The target is a winged helix-turn-helix domain from a protein of Pseudomonas viridiflava. The site lies along one of its helices and spreads onto nearby loops and strands. The binder is a helical, 90-residue miniprotein. The structures and binding effects described here, however plausible, are computed predictions rather than measurements.

Target: QRRNNRVMVVADLKFDLYTWEVYRNGKLLKLNPTSMKLLELLMRKSPHIVKRAELEDVVWGRDAPNSDSLRSNIHILRRTLHSGFDAPLLHTAHGLGYKLSKAE

Starting binder: MTLKEKAEKLQKILNEYLDDEEGEKAFEENPDAINEAVSIFIELLEKVKDTSLSDEDKNTFQLFFIVIMDYVKDEDQKKEVEEKYKKVLQ

Structure prediction before any mutation:
Amino acid sequence: QRRNNRVMVVADLKFDLYTWEVYRNGKLLKLNPTSMKLLELLMRKSPHIVKRAELEDVVWGRDAPNSDSLRSNIHILRRTLHSGFDAPLLHTAHGLGYKLSKAE
Amino acid sequence: MTLKEKAEKLQKILNEYLDDEEGEKAFEENPDAINEAVSIFIELLEKVKDTSLSDEDKNTFQLFFIVIMDYVKDEDQKKEVEEKYKKVLQ
């Protein structure tokens, strides 16, 4: 009878919110803390666009004087999600932000 | 150019290319831009060697290191960046 809402799923990507482990197609991914924060928000909002400011807020909060580093951190997350896999999941919505989805 | 100005310049170069996957591919195919990013990062590493960096500065330098190493293809450049980066972390 127990409903388990501790796992988020987008395509073959699974985020276990209890263990804080992320798997893609069964393979455990190694994510740094910033990538984990970005990914959590992107998965919660999938398949919708998450605005740059919202992503910056979860990582750096209101004390983000160097928010210019978001693109570099997205690069790291994108490489981790995509390396060794065929289907891209992390997409840029130009002028708006980013989203996770199977289809662009 | 000050240390802060060099770090801002490096971040600006990365941001110019890393907006989307097309930009990342363009960076991969532009050795002049990669070499400029490497040169600036090495200068930053040399300026801060033998100093005690804050945790935030260490995170910034780690971010630069990870991104740059994704694009550098020349093995001698990789070794140089890696060696200089390790000195800053010690």

The target's helix presents Arg71, Ser72, His75, Ile76, Arg78 and Arg79, with Arg52, Asp68 and His94 nearby. The binder meets this arginine-rich surface with its first, second and fourth helices and an acidic loop. Each variant is made from, and compared with, the best design so far, called the parent.

## Lys6Leu and Thr60Met

Neither Lys6, in the binder's first helix, nor Thr60, in its fourth, has steady contact with the target. For this variant, the predicted affinity improves, and it becomes the parent.

The new side chains make no steady contact either, so the interface does not explain the gain. Leucine and methionine both suit helices and may stabilize the binder, but their contributions cannot be separated.

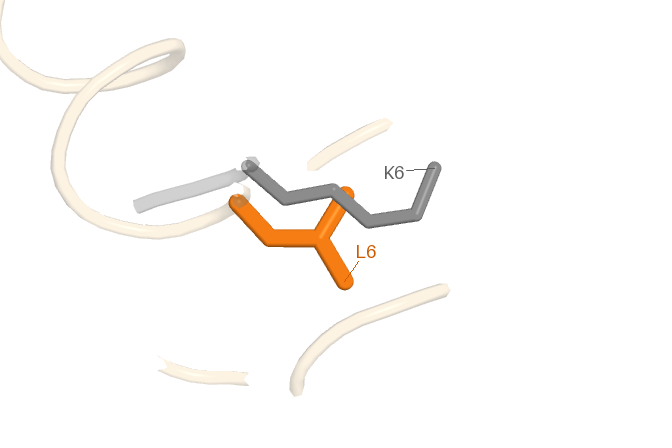
Lys6Leu, with the old side chain in gray and the new in orange; target residues, blue in these close-ups, are too distant to appear. Throughout, dashed lines are the polar contacts of just the one model drawn; the text goes by what most predictions agree on, which may be fewer bonds.

## Glu21Asp

Glu21, in the binder's second helix, rests against the target's Arg78 and forms a salt bridge with it. Due to Glu21Asp, the modelled interaction is severely undermined.

Asp21 has no steady target contact. It keeps the charge but is one carbon shorter, which probably leaves the arginine out of reach.

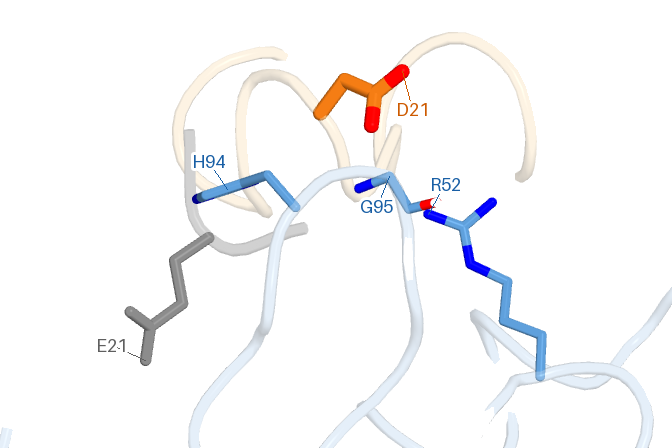
Glu21Asp, with the old binder laid onto the new pose, near the target's Arg52, His94 and Gly95.

## Leu14Arg and Leu63Tyr

The binder's Leu14 only grazes the target's Ser72, while Leu63 sits against the target's Ser72 and Asn73. Looking at this pair, the computed verdict is strongly unfavorable.

Arg14 forms a salt bridge with the target's Asp68 but also approaches the like-charged Arg71. Tyr63 lies against the target's Arg71 and Ser72, the pose shifts, and the binder's Gln11 loses its contacts. Either larger side chain could be displacing the binder.

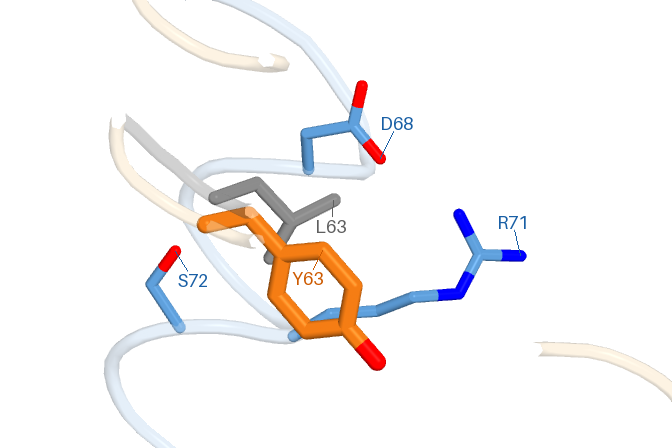
Leu63Tyr, with the old binder laid onto the new pose, beside the target's Asp68, Arg71 and Ser72.

## Asn15Glu

Asn15, in the binder's first helix, hydrogen-bonds to the target's Asp68, including its backbone, and to Arg71. With Asn15Glu, predicted affinity falls sharply.

No reliable pose emerges. Glutamate cannot donate hydrogen bonds as the amide does, and it would bring negative charge close to the target's Asp68.

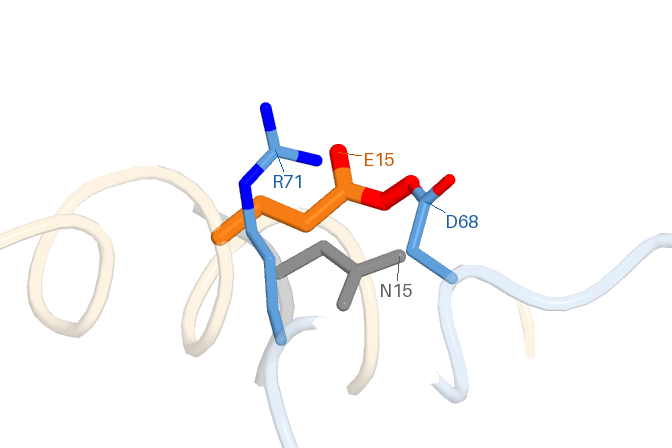
Asn15Glu beside the target's Asp68 and Arg71.

## Gln11Leu and Val67His

The binder's Gln11 touches the target's Asp68 and Ser69 and hydrogen-bonds to Ser72. Val67, in the binder's fourth helix, nestles among the target's Ser72, His75 and Ile76. For this variant, the expected affinity declines steeply.

The binder's placement becomes uncertain. Leucine gives up a hydrogen-bonding group and histidine puts a polar ring in a snug spot, so either could be responsible.

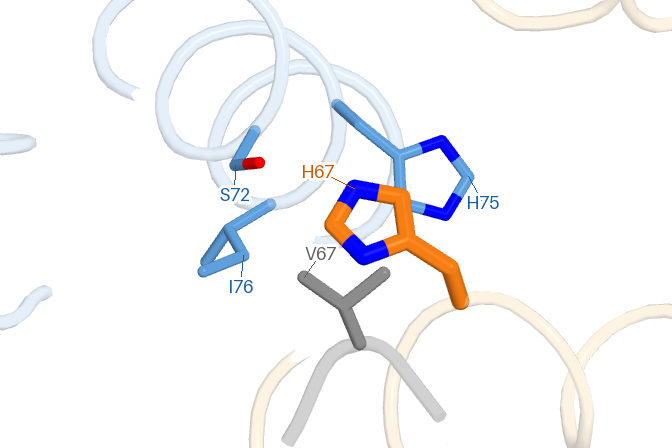
Val67His among the target's Ser72, His75 and Ile76.

## Val67Phe

Here the binder's Val67 changes alone, at its seat against the target's Ser72, His75 and Ile76. Due to Val67Phe, the predicted interaction is greatly weakened.

Again there is no dependable pose. Phenylalanine is hydrophobic like valine, so size is the likelier problem, which would also fit the histidine variant.

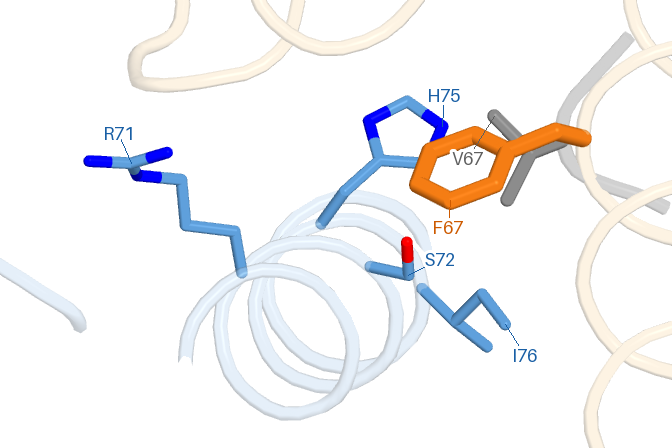
Val67Phe with the target's Arg71, Ser72, His75 and Ile76.

## Leu18Met

Leu18, in the binder's loop, lightly brushes the target's Arg71, Ser72 and His75. The computed verdict on Leu18Met is decidedly unfavorable.

Met18 lies against the target's Arg71 and His75 and makes a backbone hydrogen bond to Arg71. Meanwhile the binder's Asn15 loses some of its hold on Asp68 and Arg71, and Asp19 loses a backbone hydrogen bond to the target's Thr92. The longer side chain may gain contact at its neighbors' expense.

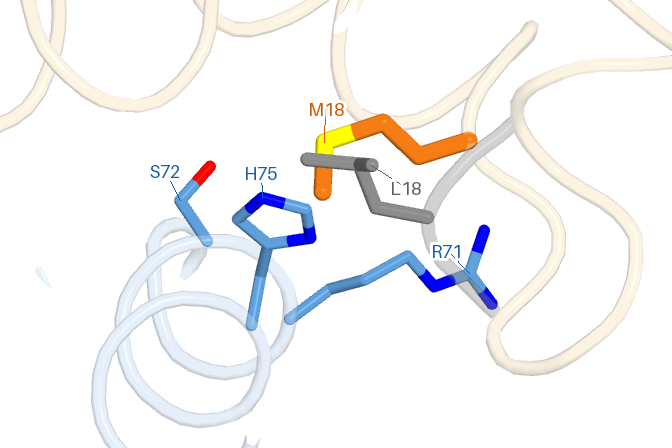
Leu18Met beside the target's Arg71, Ser72 and His75.

## Gln11Asn

The binder's Gln11 reaches across the target's Asp68 and Ser69 to hydrogen-bond with Ser72. Through Gln11Asn, the binder's modelled affinity drops a long way.

No trustworthy pose is found. Asparagine retains the amide on a shorter arm, so this position seems to need reach. The earlier leucine variant leaves open whether it also needs polarity.

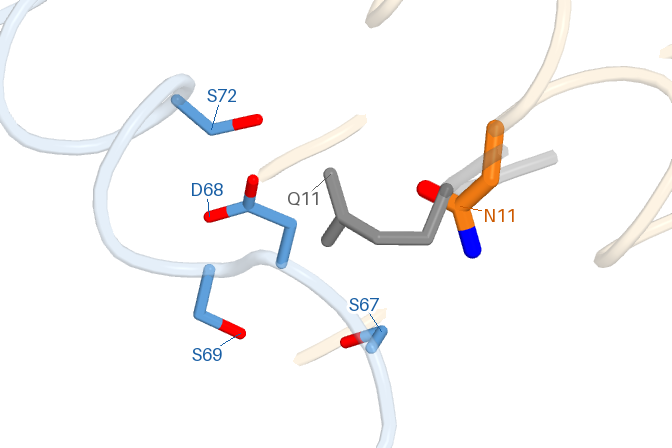
Gln11Asn near the target's Ser67, Asp68, Ser69 and Ser72.

## Glu21Ile and Asp70Glu

The binder's Glu21 pairs with the target's Arg78. Asp70, in the binder's fourth helix, hydrogen-bonds to the target's His75 and forms a salt bridge with Arg79. For this variant, predicted affinity declines markedly.

Glu70 keeps both polar links, while Ile21 leaves Arg78 for the target's His82 and Pro88. The binder's Asn15 also loses hydrogen bonds. Losing the Arg78 salt bridge would fit the Glu21Asp result, though both changes may contribute.

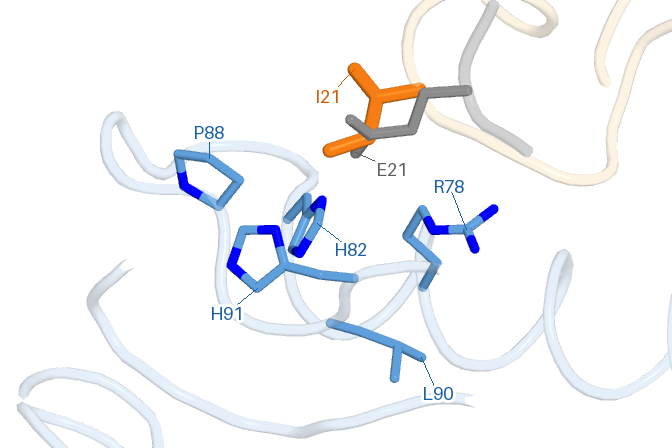
Glu21Ile with the target's Arg78, His82, Pro88, Leu90 and His91.

## Asn15Trp and Glu24Ser

The binder's Asn15 engages the target's Asp68 and Arg71. Glu24, in the binder's second helix, hydrogen-bonds to the target's His75 and forms a salt bridge with Arg78. Due to these changes, the computed interaction is badly undermined.

The pose is unresolved. Tryptophan, like glutamate before it, is larger than asparagine and lacks its amide, while serine is short and uncharged. Either could disrupt the polar network.

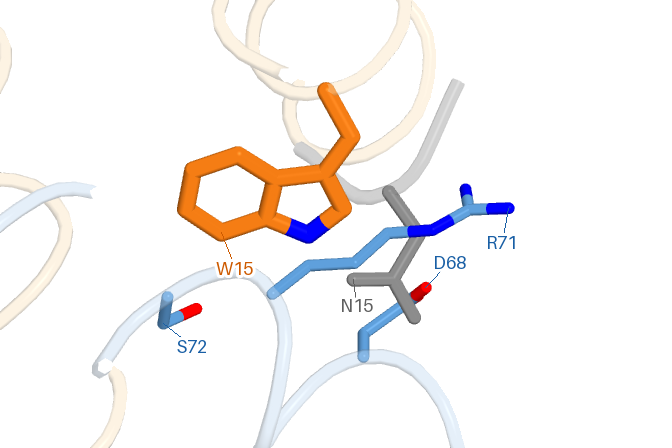
Asn15Trp near the target's Asp68, Arg71 and Ser72.

## Asp20Ala

Asp20, in the binder's loop, lies against the target's Thr92 and His94 and hydrogen-bonds to the histidine. Looking at Asp20Ala, the predicted verdict is unfavorable.

Ala20 only skims Thr92. The binder's Glu21 also loses its salt bridge to Arg78, and Glu24 its hydrogen bond to His75, suggesting that Asp20 helps position this whole acidic stretch.

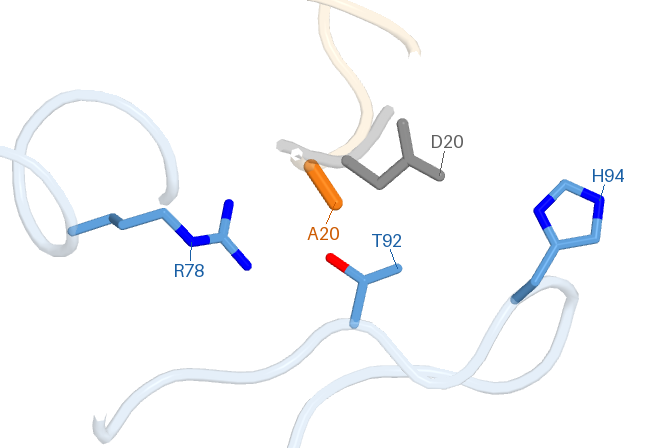
Asp20Ala with the target's Arg78, Thr92 and His94.

## Ile66Met

Ile66, in the binder's fourth helix, rests on the target's Ile76. With Ile66Met, the expected affinity rises, and this variant becomes the parent.

Met66 makes only glancing contact with the target's Asn32 and Ile76, while the binder's Leu18 settles against Arg71. These contacts offer little explanation, though a flexible, unbranched side chain may let the helix sit more comfortably.

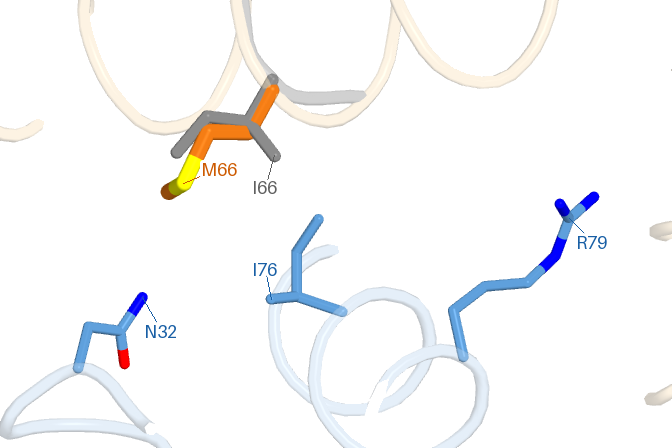
Ile66Met near the target's Asn32, Ile76 and Arg79.

## Asp70Glu

In the new parent, the binder's Asp70 touches and hydrogen-bonds to the target's His75. For the Asp70Glu variant, modelled affinity declines.

Glu70 keeps the hydrogen bond and adds a salt bridge to the target's Arg79, but no longer lies against His75. The binder's Leu18, Asp20 and Val67 each lose some packing too. The extra length may unsettle the fit by more than the salt bridge repays.

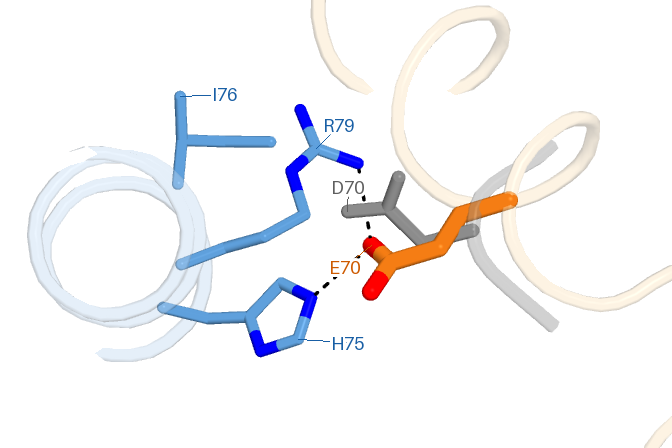
Asp70Glu beside the target's His75, Ile76 and Arg79.

## Glu24Arg and Leu63Asn

The binder's Glu24 engages the target's His75 and Arg78, and Leu63 covers the target's Ser72 and Asn73. Due to this pair, the predicted interaction is much weaker.

No convincing pose remains. Arg24 would face a like charge in Arg78, and Asn63 offers less nonpolar surface than leucine, but neither effect is isolated.

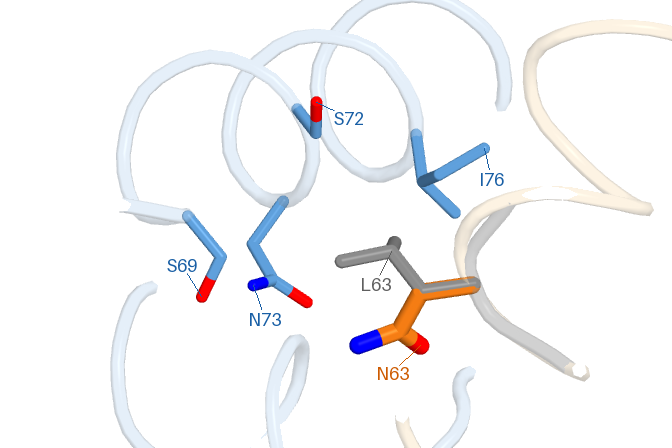
Leu63Asn, laid onto the earlier design's pose, with the target's Ser69, Ser72, Asn73 and Ile76.

## Asp19Ala and Tyr71Ile

The binder's Asp19 forms salt bridges with the target's Arg52 and Arg71, while the binder's Tyr71 leans on and hydrogen-bonds to the target's His75. The computed verdict on this pair is unfavorable.

Ala19 still touches Arg71 but has no charge to pair with, and Ile71 scarcely reaches His75. Either loss could matter, and a new salt bridge from the binder's Glu28 to the target's Arg79 apparently does not compensate.

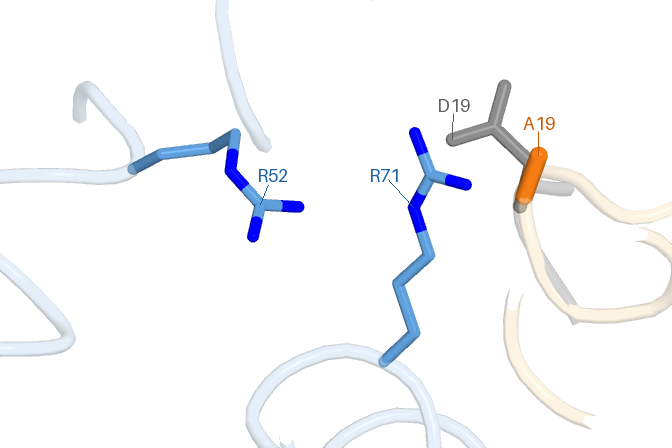
Asp19Ala near the target's Arg52 and Arg71.

## Asp76Lys

Asp76, in the binder's fifth helix, has no steady target contact. With Asp76Lys, predicted affinity holds about steady, and the parent is kept.

Lys76 also stays clear of the target, which probably explains why reversing the charge matters so little.

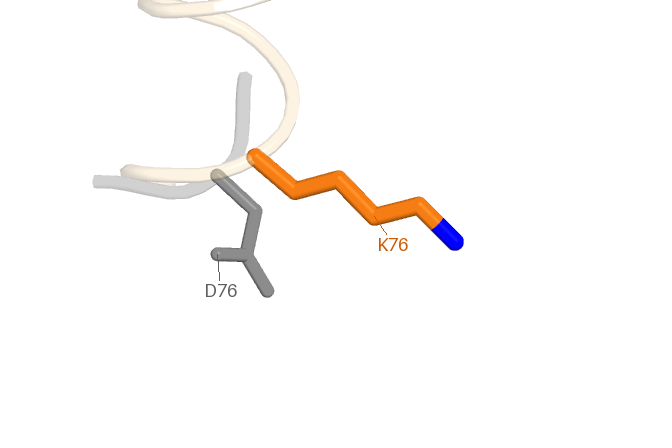
Asp76Lys, with no target residue near enough to draw.

## What this target wants

The best design carries Lys6Leu, Thr60Met and Ile66Met. It has a confidently modelled interface and is predicted to bind far better than the starting binder.

Final binder: MTLKELAEKLQKILNEYLDDEEGEKAFEENPDAINEAVSIFIELLEKVKDTSLSDEDKNMFQLFFMVIMDYVKDEDQKKEVEEKYKKVLQ

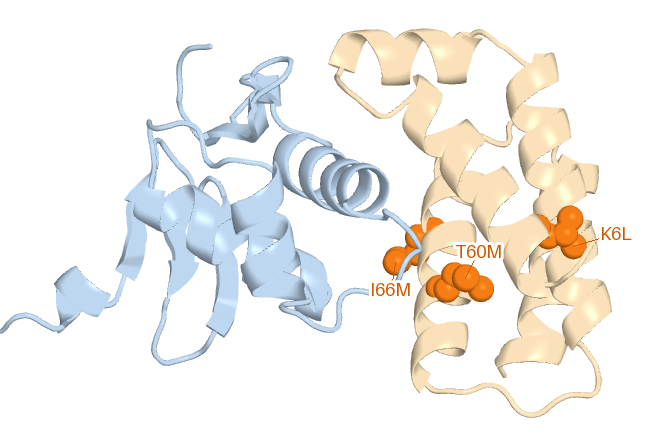
The final complex, with the target in pale blue, the binder in pale orange and the changed side chains as orange spheres.

The predictions favor an acidic stretch on the binder, with Asp19 facing the target's Arg52 and Arg71, Asp20 at His94, and Glu21 and Glu24 reaching Arg78. They also favor the binder's amides, Gln11 and Asn15, along the target's Asp68 to Ser72. Modest hydrophobic side chains, the binder's Leu18, Leu63 and Val67, cover the target's helix, while the binder's Asp70 and Tyr71 hydrogen-bond to His75. The evidence for Asp19, Glu24, Leu63 and Tyr71 comes only from paired changes.

The predictions argue against shortening binder positions 11 or 21, lengthening 18 or 70, enlarging 67, replacing the amide at 15, or removing acids from the stretch. Even conservative swaps are costly there, and a new salt bridge is no guarantee of improvement. The predicted gains come instead from hydrophobic side chains at the edge of the interface or away from it, with the central contacts largely preserved.